How does a small protein hold a surface that mixes strand backbone, greasy side chains and scattered charges? Backbone groups need hydrogen-bond partners, nonpolar groups favor burial, and charges pay a price for leaving water. The target posing this problem is asparagine synthase (glutamine-hydrolyzing), possibly just one domain of it, and the binder is a 66-residue miniprotein.

Target sequence: MCGITGFWNLDGKPVNREELIRFTNQISHRGPDGWDVHIFDSASLGFGHRRLAIIDTTDAGRQPMSYANRYWMVFNGELYNFVELRKELEGLGYQFTTDSDTEVVLASYDKWGEDCQFKFNGMWALVIWDTQEKDCLHHVTASV

Starting binder: QRLRPSLNIMINSEADGGRPRFIRITRDTPRRLGLDASGVRIAIAQLGPDHFELPRLEFVPRPRRQ

Computed backbone of the complex, before any changes:
């Protein structure tokens, strides 16, 4: 079972690494598994990611994934149509360095913004930290 | 040009009825909700693809600094 955690300190204070590790380990009650945390001190942001088992022996889809020197993502899910989406994005000038659906998610987000979800077929839960969000107003139409 | 980073959350899971959800959070989000941002953090936790907790605001105890 995979898990995602994150802290973003809105008051600008650094994320405490030990606290994030503890929080990440709280989402597993079934004994020791692989886990990792990544701290972005300049953004007061940290991600935690937990794997239930060692399933992927390659680093091609390693998370958090950086993309375009702009985005960082943690992703749990599967895009059933990622091969088709990759072809569409390649036709639009995107180039891919991995075979994973994770990179396709990030390229899709870069191209279409949050509307990329309407192109996806699958199930997902993901967090993208966009380091360079442009100067636009935040919409309150999110279903929170 | 001023860069404003954002935290962007997207969810589509069978447990949530299969409707995509999108949440964007910036440093202005607490103010837009009428909240004081001092000592506030966004905490995210998801236990698997079938369940994702919505972001929540937490007061963060501050470590002492020398």
């Amino acid at each position: 079972m995979c898990g995602i955690t994150g802290f973003w300190n809105l008051d600008g204070k650094p994320v405490n690494r030990e606290e994030l590790i503890r929080f990440t380990n709280q989402i597993s009650h079934r004994g020791p598994d692989g886990w990792d945390v990544h701290i972005f001190d300049s953004a007061s942001l940290g991600f935690g990611h937990r794997r239930l088992a060692i399933i992927d022996t390659t680093d091609a889809g390693r998370q958090p994934m950086s993309y375009a020197n702009r985005y960082w993502m943690v992703f749990n899910g599967e895009l059933y149509n990622f091969v088709e989406l990759r072809k569409e994005l390649e036709g639009l000038g995107y180039q891919f360095t991995t075979d994973s659906d994770t990179e396709v998610v990030l390229a899709s987000y870069d191209k279409w913004g949050e509307d990329c979800q309407f192109k996806f077929n699958g199930m997902w839960a993901l967090v993208i930290w966009d380091t360079q969000e442009k100067d636009c107003l935040h919409h309150v139409t999110a279903s929170v | 040009q001023r860069l404003r980073p954002s935290l962007n959350i997207m969810i589509n899971s069978e447990a949530d009825g299969g409707r995509p959800r999108f949440i964007r959070i910036t440093r202005d989000t607490p103010r837009r909700l009428g909240l004081d941002a001092s000592g506030v953090r966004i905490a995210i936790a998801q236990l698997g693809p079938d369940h994702f907790e919505l972001p929540r605001l937490e007061f963060v105890p501050r470590p002492r600094r020398q």

All structures and binding changes here are computed, and none is measured. Each round makes replacements in the working design, the best binder so far, and is compared with it.

Q: Round 1: what is the verdict on p.Ser38Thr with p.Gly48Ser?

A: Strongly beneficial, as predicted, and both enter the working design. They lie in the binder's third strand. Ser38 has no steady contact, whereas Thr38 forms backbone hydrogen bonds with target Leu10 and Asp11 and packs against the latter. Gly48 grazes target Met1 and Cys2, while Ser48 makes no lasting contact. Threonine's preference for strands may help, but the pose shifts and neither replacement is tested alone.

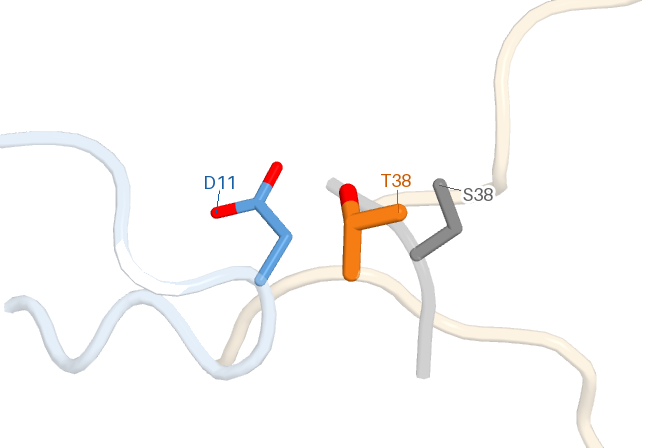
p.Ser38Thr near target Asp11, with the old binder overlaid on the new pose, the old side chain gray, the new orange and the target blue. Only one of the repeated predictions is pictured each time, with dashes for its possible hydrogen bonds; only those that persist from model to model count as bonds in the text.

Q: Round 2: do p.Leu7Pro and p.Leu47Thr reduce affinity for the target?

A: Yes, predicted affinity falls sharply. Leu7, in the binder's first strand, nestles against target Trp8, Leu45, Phe47 and Trp129; Pro7 loses them all. Third-strand Leu47 brushes target Met1, while Thr47 meets target Ile27 in a different pose. Proline, short and lacking a backbone NH, is the likelier cause.

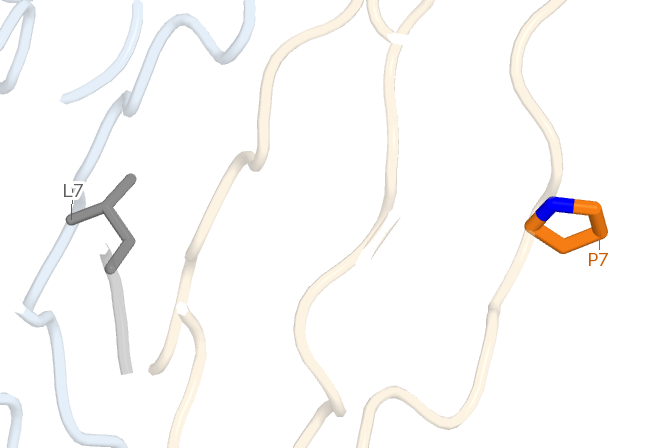
p.Leu7Pro, with the old binder overlaid on the new pose and no target residue near enough to draw.

Q: Round 3: following p.Ile9Gln and p.Ile25Phe, how does the binder compare with the working design?

A: It is predicted to bind far worse. First-strand Ile9 lightly touches target Leu126 and Val127, which polar Gln9 does not maintain. Second-strand Ile25 rests on target Trp8, but bulkier Phe25 pairs with target Cys136 and packs against His138. The binder shifts and loses first-strand contacts, which the new ones apparently cannot repay.

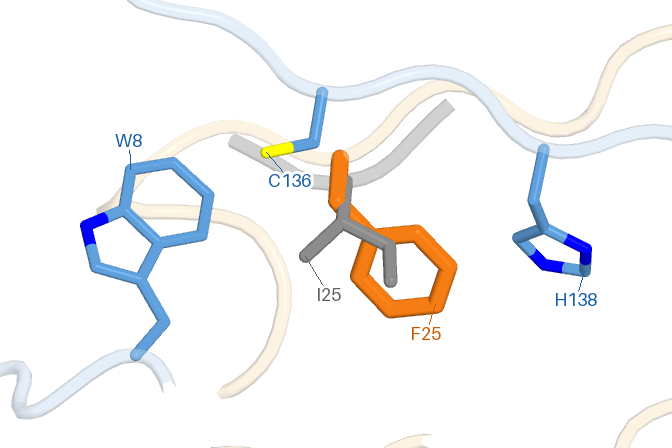
p.Ile25Phe with target Trp8, Cys136 and His138.

Q: Round 4: what is the verdict on p.Ser6Thr?

A: Neutral in the prediction, so Ser6 stays. Both first-strand residues bond through their backbone to target Asp130 and lie against Glu133. The extra methyl seems to add nothing.

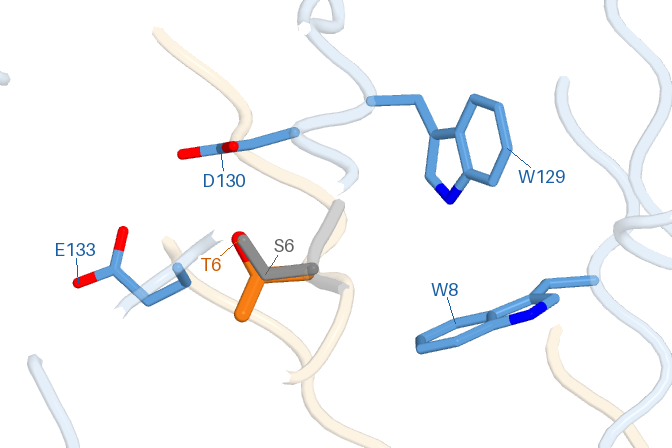
p.Ser6Thr with target Trp8, Trp129, Asp130 and Glu133.

Q: Round 5: does p.Asn8Arg reduce affinity?

A: Yes, the computed affinity drops. First-strand Asn8 uses its side chain to hydrogen-bond with target Tyr109 and the backbone of Ile128. Arg8 trades these bonds for salt bridges to target Glu114 and Glu133, while binder Arg24 loses its links to target Tyr109 and Glu114. The new charge probably competes with an existing network.

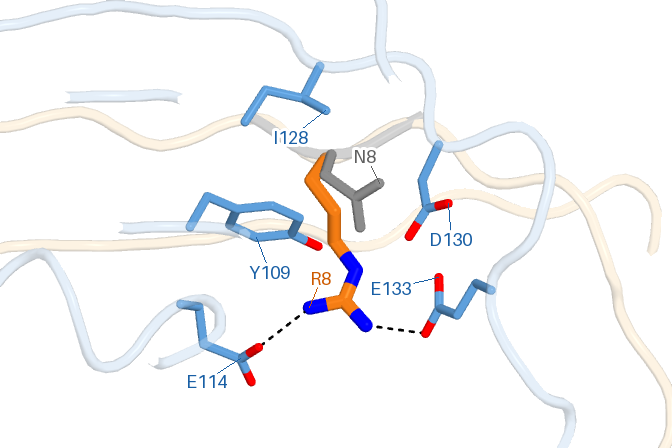
p.Asn8Arg with target Tyr109, Glu114, Ile128, Asp130 and Glu133.

Q: Round 6: how does the binder compare after p.Val40Pro?

A: Its modelled binding is much weaker. Third-strand Val40 pairs its backbone with target Trp8, whereas Pro40 pairs with and packs against Leu10. The pose shifts, and binder Thr38 loses its backbone bonds. Removing an NH likely forces the strand out of register.

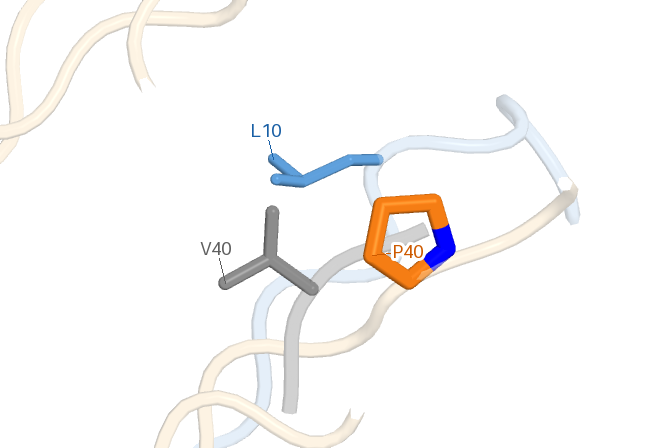
p.Val40Pro near target Leu10, with the old binder overlaid on the new pose.

Q: Round 7: what is the verdict on p.Arg21Met with p.Ile42Val?

A: The predicted effect is neutral, and neither is kept. Second-strand position 21 still bonds to target Gln117, and third-strand position 42 to target Gly6. Both use the binder's backbone, which plausibly explains the tolerance for these side chains.

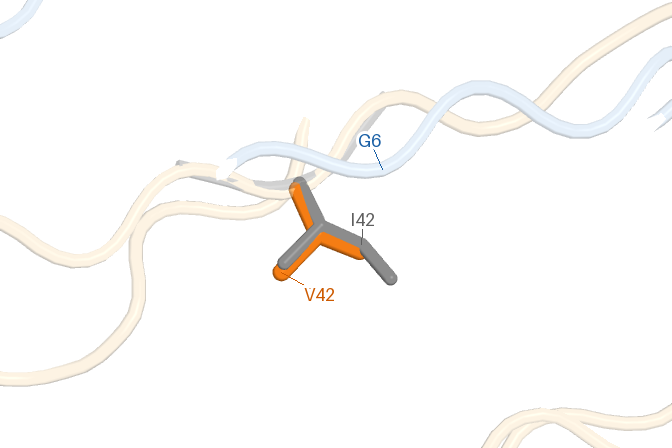
p.Ile42Val with target Gly6.

Q: Round 8: does p.Pro55Glu reduce affinity?

A: No, it raises predicted affinity and joins the working design. Fourth-strand Pro55 has no stable contact, and Glu55 only skims target Ile27. Binder Arg56 now packs against target Phe23, Leu7 against Val127 and Met10 against Trp124, though some contacts, including backbone bonds to target Gln117, lapse. Glutamate's own contact explains little; restoring a backbone NH may let the strand settle.

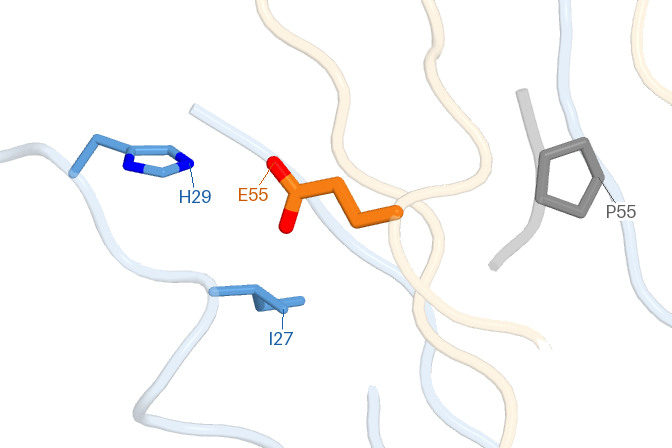
p.Pro55Glu near target Ile27 and His29, with the old binder overlaid on the new pose.

Q: Round 9: following p.Arg27Trp and p.Ile42Ser, how does the binder compare?

A: It is expected to bind far worse. Binder loop residue Arg27 lies against target Trp8 and hydrogen-bonds to the backbone of Leu10, and third-strand Ile42 pairs with target Gly6. The variant cannot be placed reliably, so its contacts are unknown. Losing arginine's reach or isoleucine's nonpolar bulk could be responsible.

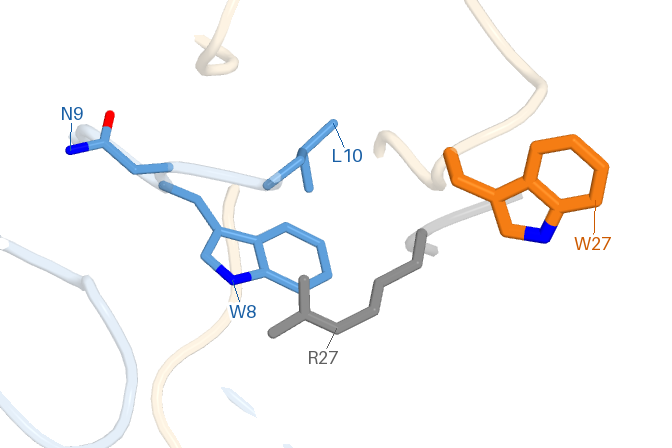
p.Arg27Trp, overlaid on the earlier pose, with target Trp8, Asn9 and Leu10.

Q: Round 10: what is the verdict on p.Gly39Arg?

A: It is computed to be neutral, so Gly39 remains. This third-strand glycine only grazes the target. Arg39 packs against target Phe7, hydrogen-bonds to Asn9 and forms a salt bridge with Glu19. However, binder Arg41 loses its own bridge to Glu19, and Thr38 a bond to target Asp11, so gains and losses seem to cancel.

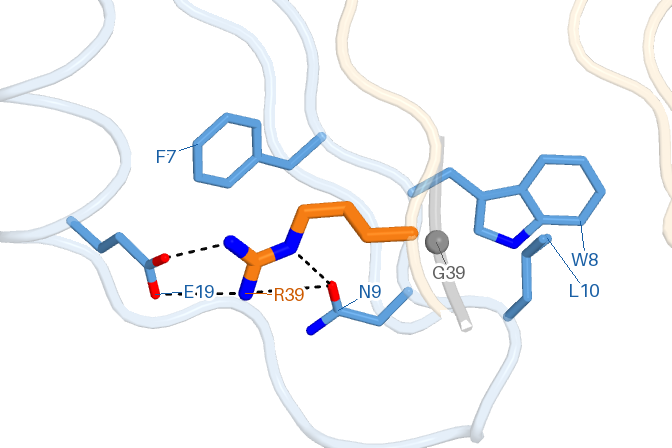
p.Gly39Arg with target Phe7, Trp8, Asn9, Leu10 and Glu19.

Q: Round 11: do p.Leu7Val and p.Arg56Met reduce affinity?

A: No, predicted affinity stays about level, and neither is adopted. First-strand Val7 keeps target Trp8 but loses leucine's contacts with Phe47, Val127 and Trp129. Fourth-strand Met56 lies on target Phe23, as Arg56 does. A smaller nonpolar residue seems tolerable at position 7, although Met56 could mask a cost.

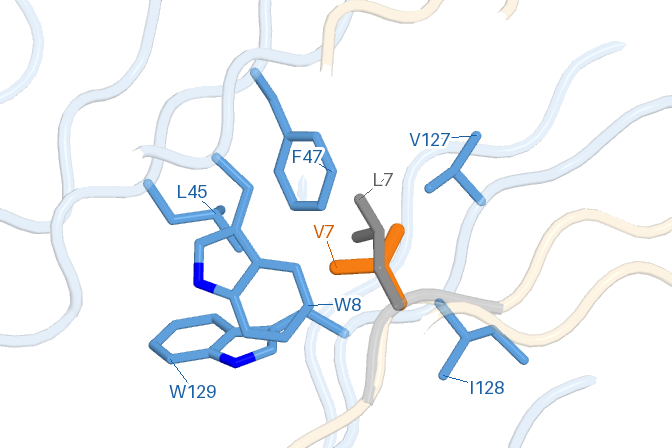
p.Leu7Val with target Trp8, Phe47, Val127 and Trp129.

Q: Round 12: how does the binder compare after p.Leu7Gln and p.Gly39Val?

A: Binding is predicted to be worse. First-strand Gln7 retains target Trp8, Val127 and Trp129 but loses Phe47. Third-strand Val39 gains packing against target Phe7, while the links to target Asp11's backbone and Glu19 lapse as in round 10, with no replacement bridge. A polar amide among greasy residues is a plausible cost, but Val39 may contribute.

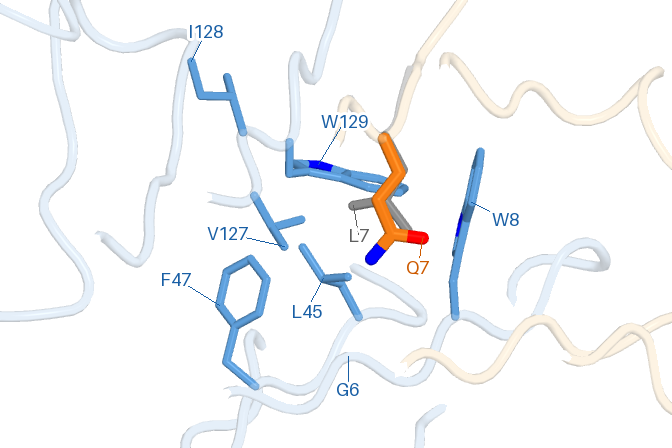
p.Leu7Gln with target Trp8, Phe47, Val127 and Trp129.

Q: Round 13: what is the verdict on p.Asn12Tyr with p.Ile42Gln?

A: Severely detrimental, according to the prediction. First-strand Asn12 hydrogen-bonds to the backbone of target Gly122 and both pairs with and packs against Trp124; third-strand Ile42 pairs with target Gly6. No trustworthy pose emerges for the variant. Tyrosine may be too bulky, or position 42 may need to stay nonpolar, as rounds 7 and 9 also suggest.

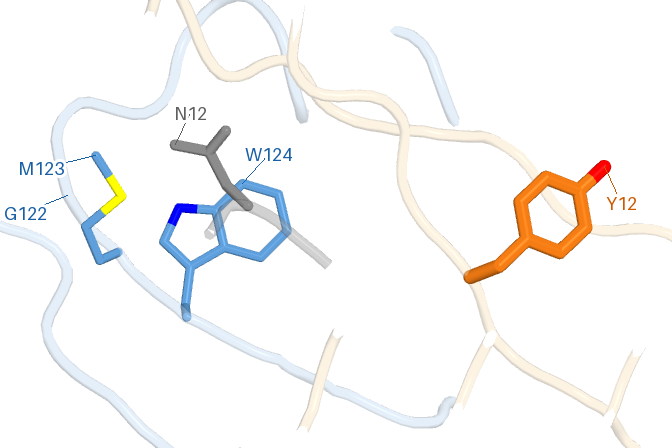
p.Asn12Tyr, overlaid on the earlier pose, with target Gly122, Met123 and Trp124.

Q: Round 14: does p.Thr26Gln reduce affinity?

A: No, modelled affinity is essentially unchanged, and Thr26 stays. Either residue in this binder loop merely brushes target Trp8, so probably little is at stake. Binder Arg41 switches from target Glu19 to Asn9.

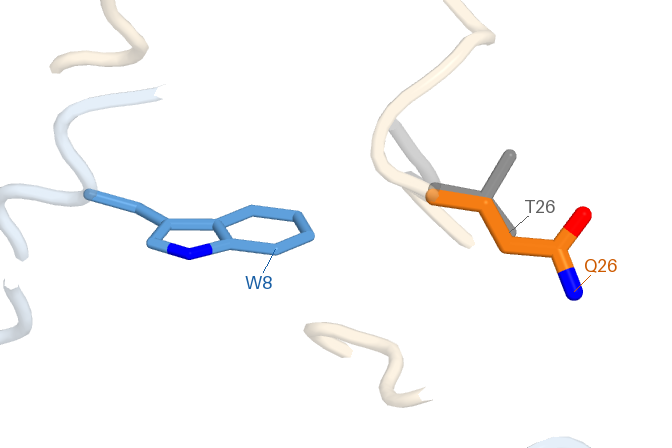
p.Thr26Gln with target Trp8.

Q: Round 15: following p.Ala43Gln, how does the binder compare?

A: It is predicted to bind comparably, so Ala43 is retained. Third-strand Gln43 keeps alanine's packing on target Phe23 and adds hydrogen bonds to that residue's backbone and to Gln26. These may only replace bonds to water, and binder Arg41 again exchanges target Glu19 for Asn9.

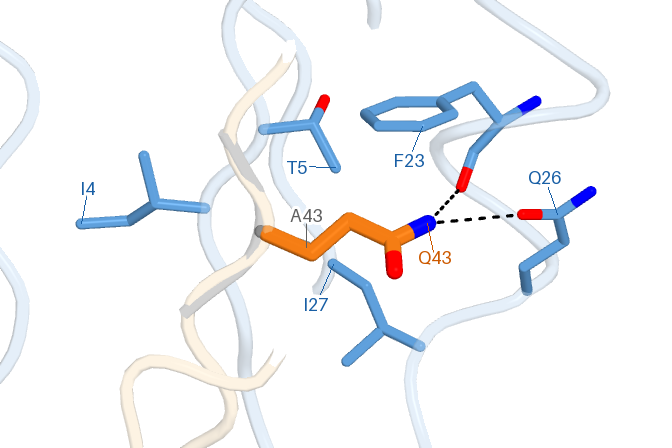
p.Ala43Gln with target Phe23, Gln26 and Ile27.

Q: Round 16: what is the verdict on p.Arg2Ala with p.Ser6Val?

A: Detrimental to predicted binding. Binder loop position 2 scarcely touches target Glu133 either way. First-strand Val6 keeps the backbone bond to target Asp130 and gains packing against Glu133, but binder Asn8 loses a bond to target Ile128, and Arg24 its bond to Tyr109. Since threonine is tolerated, the missing hydroxyl may matter, as may the lost charge near an acidic patch.

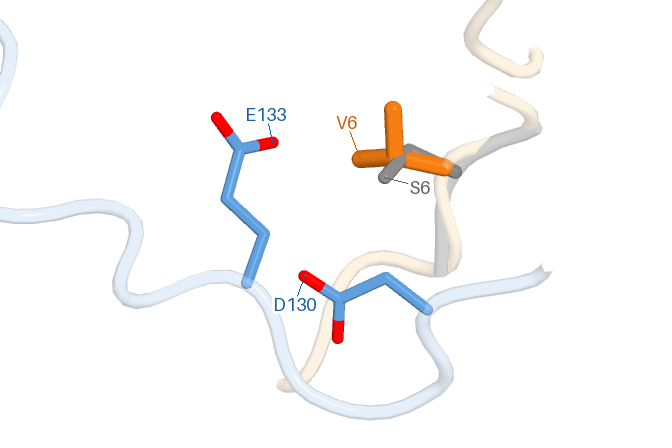
p.Ser6Val with target Asp130 and Glu133.

The best design carries p.Ser38Thr, p.Gly48Ser and p.Pro55Glu. It has a confidently modelled interface and is predicted to bind far better than the starting binder.

Final binder: QRLRPSLNIMINSEADGGRPRFIRITRDTPRRLGLDATGVRIAIAQLSPDHFELERLEFVPRPRRQ

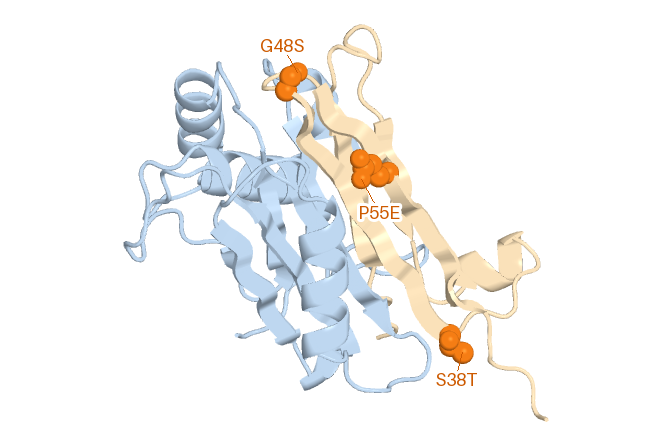
The final complex, with the target pale blue, the binder pale orange and side chains that differ from the start as orange spheres.

What does this target want? The predictions favor two paired strands: binder positions 6, 8, 10 and 12 along target Asp130 to Trp124, and positions 38 to 46 along target Asp11 to Cys2. They favor a nonpolar residue at binder position 7 against target Trp8 and its greasy neighbors, and asparagine at 8, working with binder Arg24 around target Tyr109. Binder Met10 supplies further packing, though it is never varied.

On evidence from paired replacements, they also favor keeping a small hydroxyl side chain at binder position 6, isoleucines at 9 and 25, asparagine at 12, arginine at 27 and a branched nonpolar residue at 42. Thr38 with Ser48 is preferred, as is glutamate over proline at 55. The predictions disfavor proline in the pairing strands, and give no reward for extra charges or hydrogen bonds that displace existing ones.